# Designing a minibinder against a Rotaria SCP domain-containing protein

The target is an SCP domain-containing protein from Rotaria, possibly one domain of a longer chain.

Target sequence: MTQTNIDRANYCAAPLTIDPNVTAIARNYAQYMCSTQNFSHSGNTYQGKPLGENLYYTWSSVPININTINGADPVTFWYNEYVYYNFSSPGFSYSAGHFTQLVWQATTVFGIAICCTPDSTACYVVANYYPAGNYLNQFAQNVLQPPCSG

The site is rich in aromatic residues. It spans strand residues Leu55 to Trp59 and Tyr124, helical residues including Phe77 and Tyr84, and loops carrying Gln37, Phe39, Ser61 and Tyr94. The binder is a 65-residue, three-helix protein.

Starting binder: MEEELQIALELFRKMYKKAIKEGKSRKEVRKAMHKIREAVAKKNPFLGYIMKQAIQIVIEEEGKQ

Predicted starting complex, target first:
Amino acid sequence: MTQTNIDRANYCAAPLTIDPNVTAIARNYAQYMCSTQNFSHSGNTYQGKPLGENLYYTWSSVPININTINGADPVTFWYNEYVYYNFSSPGFSYSAGHFTQLVWQATTVFGIAICCTPDSTACYVVANYYPAGNYLNQFAQNVLQPPCSG
Amino acid sequence: MEEELQIALELFRKMYKKAIKEGKSRKEVRKAMHKIREAVAKKNPFLGYIMKQAIQIVIEEEGKQ
């Protein structure tokens, strides 16, 4: 079970399927950011529609172990924004926006990829989600507060 | 935890804007912010983690420019 789906279960969301096409899009963009060292959202689409996107950048003076990053560190980092989300006032914020996309009810597929610089001091992670989350006026029905009622 | 995040955001937003005004690249600023984060994390891992969250928010805000 992926860390994404463990976290989604905590917030009453069905598991996502890993989509190889969405993964390829994420990989291409991670490689783009890695090579250019530019950090920004892609604006990428899938089937003519926007993709949801969580980004992660880290830098370390000690070379980063890519296996540790692939082991769910970025997903947990996004998830931990739950502490900043106000369920009594649903909406978007930069402090919780990665969490809300991660647990977005209507999202069904995702792909995730990483690229680290050759010296391993910087790594870029991209997760793309389809259908995209974080649409205004849709947070209450897509970001559910535990406990999960039957 | 939210109070510490807001303090860190204010610090890094100010640092980012000053550095860009002085002609530093976005890459240089991101590295500098993480160097500060590493130094703090060595002494206070909790605050270091919050600073990592703040850096992530700031670089995403500035990437929209």

All structures and outcomes here come from a model and remain untested predictions. Each round modifies the best design so far and is compared with it. Substitutions are always in the binder, and target residues are marked as such.

Round 1. Arg30Ala + Glu38Ala + Ile50Val gives a large predicted loss. The variant has no reliable placement on the target. In helix 2, Arg30 had hydrogen-bonded to target Tyr124 and the Gln37 backbone, and Glu38 to target Ser60 and Ser61. Alanine can make none of these bonds, a likelier cause than trimming the peripheral Ile50.

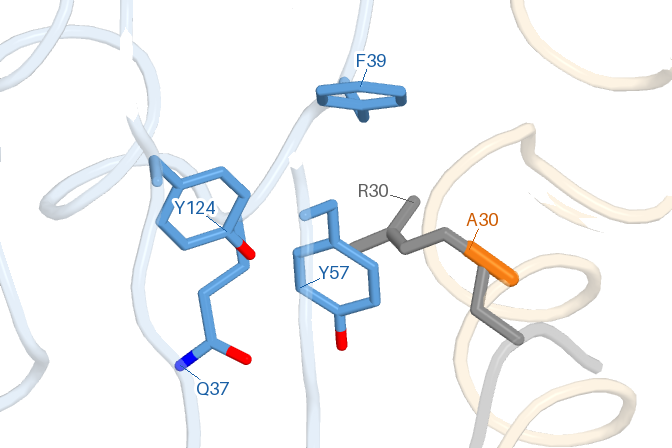
Arg30Ala beside target Gln37, Phe39, Tyr57 and Tyr124, with the old side chain gray, the new one orange and target residues blue. Dashes in these pictures mark polar contacts in a single prediction; only those that persist from model to model count as bonds in the text.

Round 2. With Arg26Gln + His34Ser + Glu61Met, the modelled interface improves. Arg26 only grazed target Asn38, whereas glutamine rests on target Phe39 and hydrogen-bonds to its backbone. The smaller Ser34 keeps target Trp59 but gives up Tyr57, and Met61 stays against target Tyr94. The new backbone bond may contribute, although three hydrogen bonds disappear elsewhere and no substitution is tested alone. All three are carried forward.

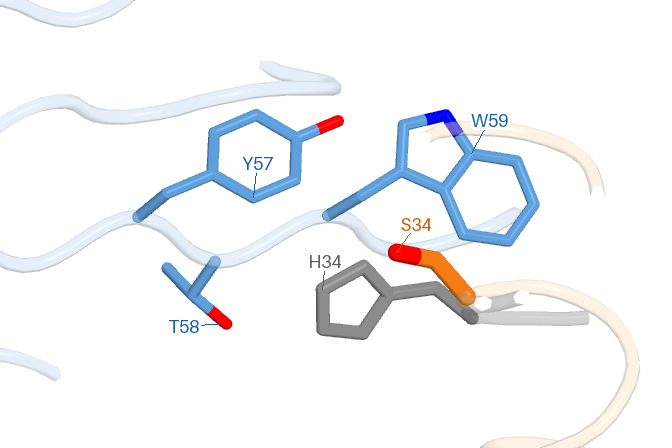
His34Ser with target Tyr57, Thr58 and Trp59.

Round 3. The predicted effect of Lys27Asn + Arg30Phe + Met61Phe is strongly negative. Phe30 packs on target Phe39 and Tyr57 as arginine did, but cannot bond to Gln37 or Tyr124. Asn27 adds a bond to target Gln37 and Phe61 retains target Tyr94, so the missing arginine bonds are a plausible cost.

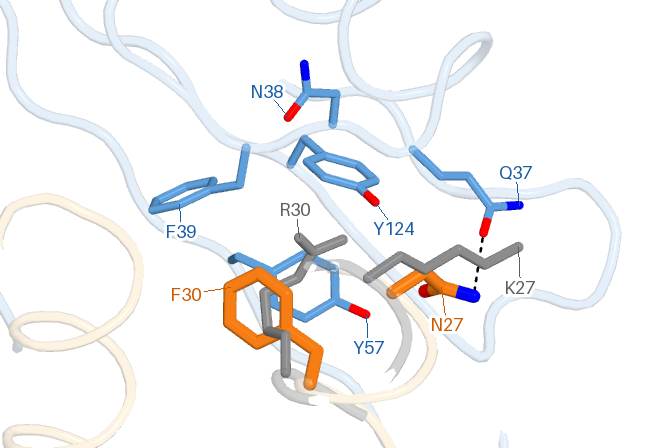
Arg30Phe and Lys27Asn near target Gln37, Phe39, Tyr57 and Tyr124.

Round 4. Met1Leu + Glu38Asp + Gln56Thr makes the modelled interface deteriorate sharply. Asp38 keeps the charge but, one carbon shorter, no longer reaches target Ser61. In helix 3, Thr56 loses glutamine's bond to the target Leu55 backbone, while N-terminal Leu1 only brushes target Val83 and Tyr84. Insufficient reach may be the common problem.

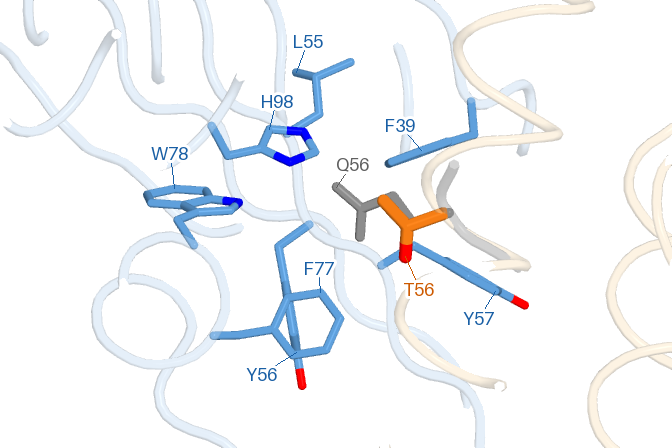
Gln56Thr among target Phe39, Leu55, Tyr56, Tyr57 and Phe77.

Round 5. Met1Phe + Glu38Gln + Tyr49Val + Lys64His brings a large predicted loss. Gln38 lies on target Trp59 instead of bonding to Ser61, suggesting that length without a carboxylate is not enough. Val49 gives up tyrosine's packing on target Phe77 and bond to Asn80. Phe1 preserves the N-terminal contacts, and His64 meets target His41.

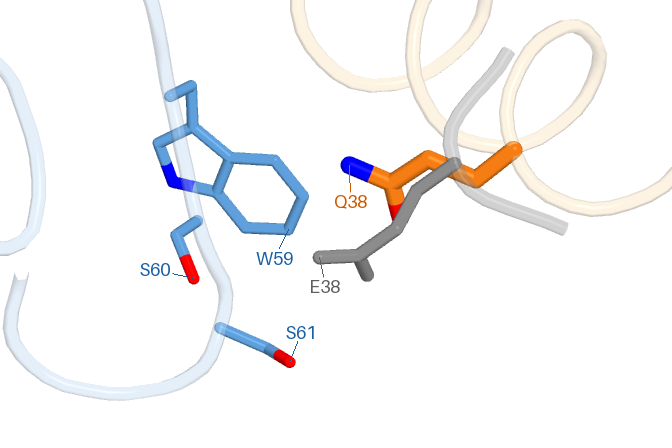
Glu38Gln next to target Trp59, Ser60 and Ser61.

Round 6. For Arg30Trp + Lys35Val + Lys52Ile + Ile57Tyr, the predicted effect is heavily negative. The model finds no dependable binding geometry. The changes remove Arg30 and also Lys52, which had bonded to target Tyr56 and Thr58. Losing these polar anchors or adding bulky rings could be responsible.

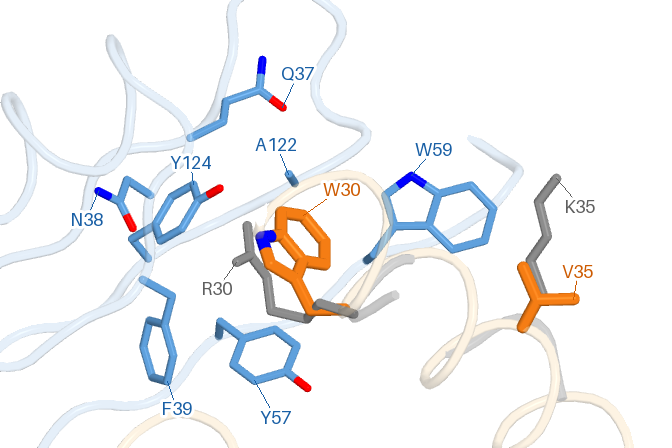
Arg30Trp and Lys35Val with target Gln37, Phe39, Tyr57, Trp59 and Tyr124.

Round 7. After Glu2Leu + Lys31Arg + Tyr49Met + Met61Phe, the modelled interface deteriorates greatly. Met49 still covers target Phe77 but lacks the hydroxyl to bond with Asn80, and the binder's Lys52 loses its bond to target Tyr56. Leu2 gains packing on target Tyr84, while Arg31 and Phe61 keep their partners. The two lost bonds may account for the result.

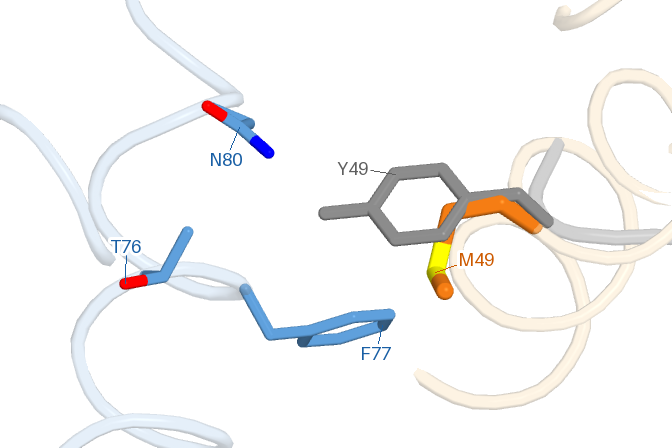
Tyr49Met facing target Thr76, Phe77 and Asn80.

Round 8. Lys31Arg + Glu38Arg + Gln56Leu + Glu60Tyr produces a large predicted loss. The variant's position on the target is uncertain. It reverses the charge beside target Ser61, removes the amide that bonded to the target Leu55 backbone and replaces the carboxylate that bonded to target His98. Any of these could matter.

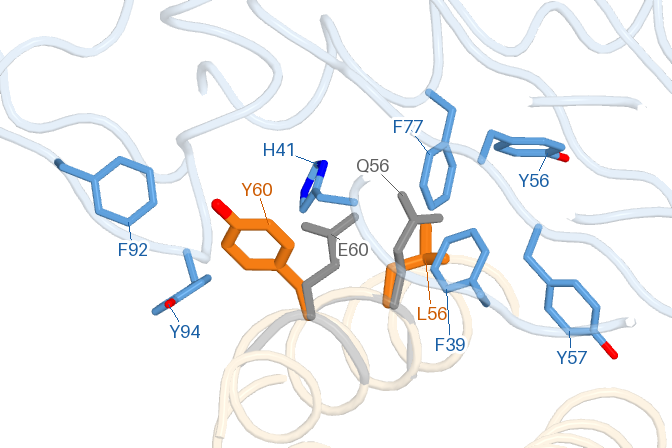
Gln56Leu and Glu60Tyr, overlaid on the earlier design's pose, near target Phe39, His41, Tyr57 and Tyr94.

Round 9. The modelled interface deteriorates markedly with Glu10Lys + Gln26Arg + Met61Glu. Two of these undo round 2: Arg26 lets go of target Phe39, and Glu61 has no lasting contact with target Tyr94. Ser34 alone therefore seems unlikely to explain the earlier gain, though Lys10, which lies off the interface, complicates the comparison.

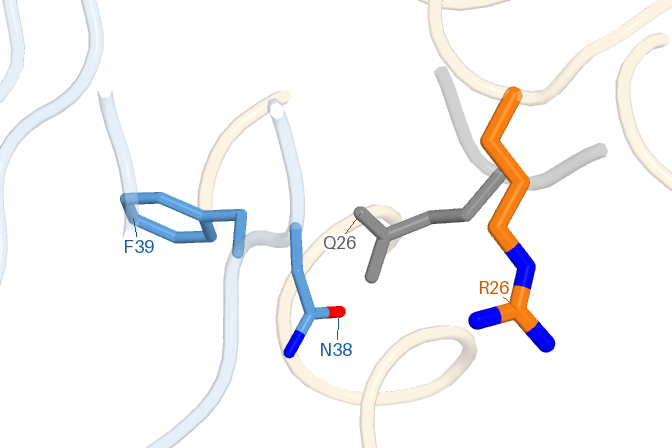
Gln26Arg beside target Asn38 and Phe39.

Round 10. Gln26Leu + Lys27Leu + Gln53Trp + Lys64Val has a strongly negative predicted effect. Trp53 spreads over target Phe77, Glu81, Val83 and Tyr84, exchanging a bond to Tyr84 for one to Glu81, and Leu27 stays on target Gln37. However, Leu26 and Val64 make no stable contact, and the binder's Gln56 loses its backbone bond. The broader packing apparently does not compensate.

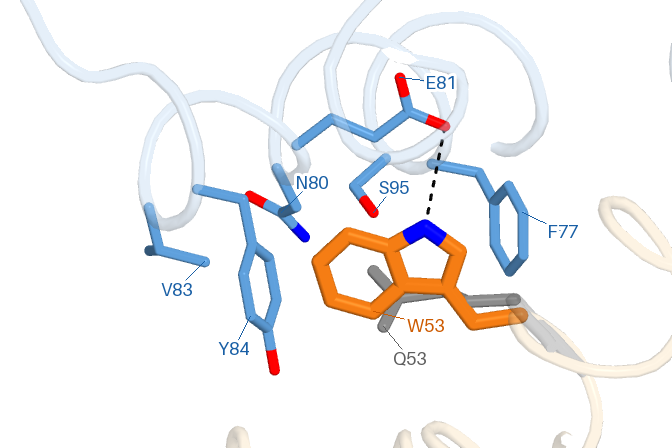
Gln53Trp against target Phe77, Glu81, Val83 and Tyr84.

Round 11. A large predicted loss follows Gln26Trp + Lys27Phe + Lys35Trp + Gln56Met. Met56 touches four target aromatics, Phe39, Tyr56, Tyr57 and Phe77, and Phe27 and Trp35 keep their partners. Yet neither Met56 nor Trp26 reproduces glutamine's bond to the target backbone, which suggests that these positions need polar groups more than bulk.

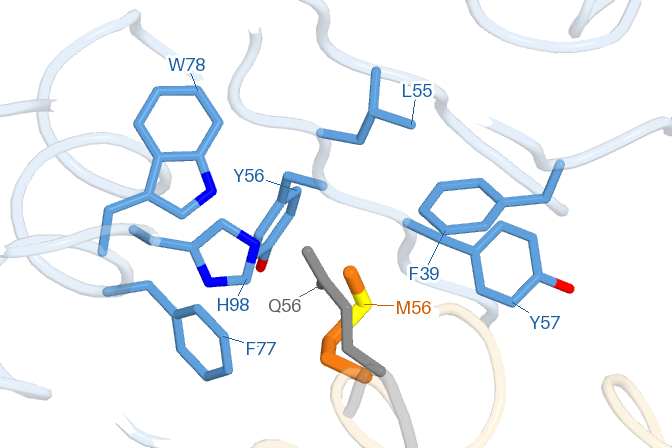
Gln56Met surrounded by target Phe39, Leu55, Tyr56, Tyr57 and Phe77.

Round 12. With Leu5Phe + Arg30Ala + Lys52His + Gln53Met, the predicted effect is negative. Ala30 retains only packing on target Tyr57, and Met53 cannot bond to target Tyr84. His52 trades lysine's bonds for one to the target Tyr57 backbone, and Phe5 adds target Ser95. The loss is milder than in round 1, so Arg30Ala does not always dislodge the binder.

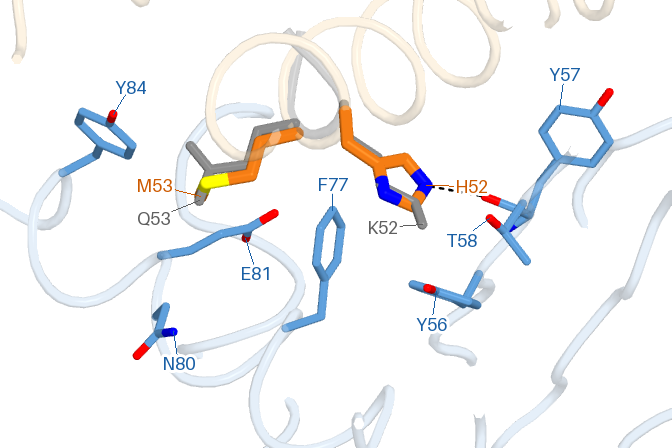
Lys52His and Gln53Met with target Tyr56, Tyr57, Thr58, Phe77 and Tyr84.

Round 13. Gln26His + Lys35Val + Glu38Leu causes the modelled interface to deteriorate severely. Val35 and Leu38 both lie on target Trp59, but leucine cannot bond to target Ser61, and His26 leaves target Phe39. Hydrophobic contact again seems a poor replacement for hydrogen bonds.

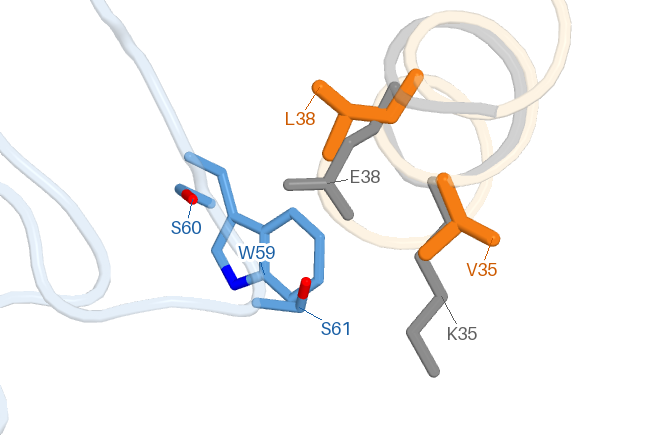
Glu38Leu and Lys35Val near target Trp59, Ser60 and Ser61.

Round 14. Gln26Ser + Lys35His + Ile57Phe + Glu60Lys results in a large predicted loss. No convincing complex emerges. Lys60 puts a positive charge where glutamate bonded to target His98, Phe57 adds bulk by target Tyr94 and Ser95, and Ser26 may be too short to reach target Phe39. Their effects cannot be separated.

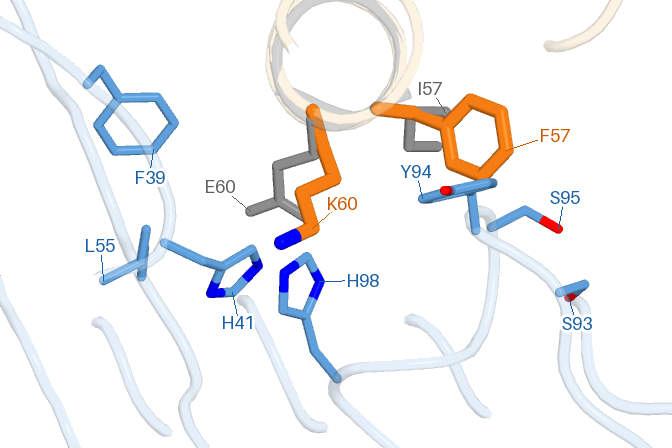
Glu60Lys and Ile57Phe, overlaid on the earlier design's pose, by target His41, Tyr94, Ser95 and His98.

Round 15. Lys31Arg + Lys52His + Gln56Asn + Lys64Asp gives a predicted gain. Arg31 stays on target Trp59 and adds a bond to Gln37. His52 keeps lysine's packing while redirecting its bonds to target Asn70 and the Tyr57 backbone. Asn56 shifts from the target Leu55 backbone to that of Tyr57, and Asp64 bonds to target Tyr94, which lysine only skimmed. The extended polar network is a likely reason, but the credit belongs to the set, since Arg31 and His52 also appeared in losing variants. All four are kept.

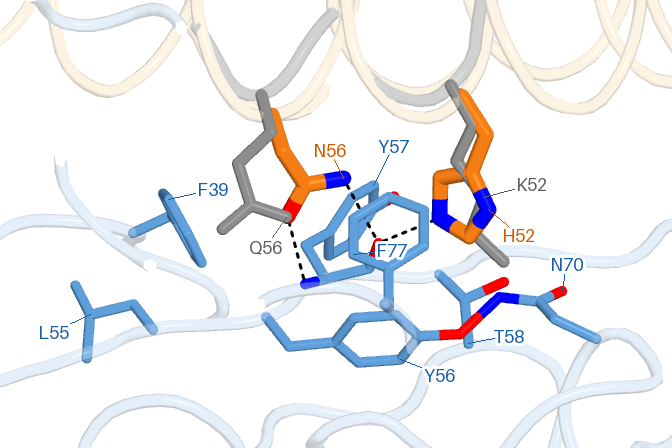
Lys52His and Gln56Asn alongside target Leu55, Tyr57, Thr58, Asn70 and Phe77.

Round 16. The predicted effect of Arg30Val + Arg37Asp + His52Thr + Asn56Lys is strongly negative. The model cannot place the variant with confidence. Arg37 had little contact with the target, but the other substitutions replace three hydrogen-bonding side chains clustered around target Tyr57, probably disrupting the centre of the interface.

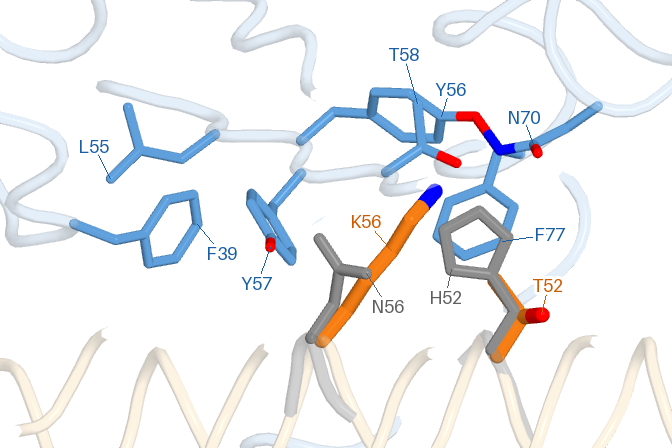
Asn56Lys and His52Thr, overlaid on the earlier design's pose, with target Tyr57, Thr58, Asn70 and Phe77.

The best design overall is that of round 15, which also carries the substitutions of round 2. It shows a large predicted gain over the start, and its interface is modelled with confidence.

Final binder: MEEELQIALELFRKMYKKAIKEGKSQKEVRRAMSKIREAVAKKNPFLGYIMHQAINIVIEMEGDQ

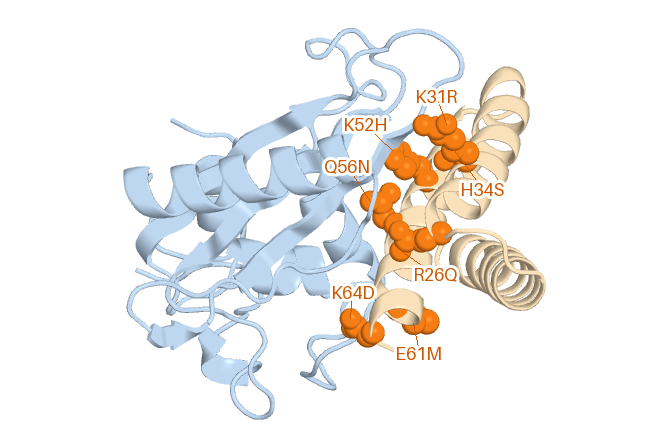
The final complex, with the target pale blue, the binder pale orange and side chains that differ from the start as orange spheres.

The predictions favor a binder that lies across the target's aromatic rings while hydrogen-bonding to the backbone and polar groups between them. Because substitutions came in groups, each preference is an inference.

In binder helix 2, they favor glutamine at 26 for the target Phe39 backbone, arginine at 30 for target Gln37 and Tyr124, and glutamate at 38 for target Ser60 and Ser61. Arg31, Ser34 and Lys35 cover target Trp59.

In helix 3, they favor side chains that both pack and bond around target Phe77: tyrosine at 49, histidine at 52, glutamine at 53 and a small amide at 56. Glu60 pairs with target His98, while Ile57, Met61 and Asp64 meet target Tyr94. At the N-terminus, Met1, Glu2 and Leu5 rest on target Tyr84.

The predictions argue against shortening or neutralizing the binder's Glu38, replacing its Glu60, and exchanging hydrogen-bonding side chains for hydrophobic ones, even where the replacement touches more of the target.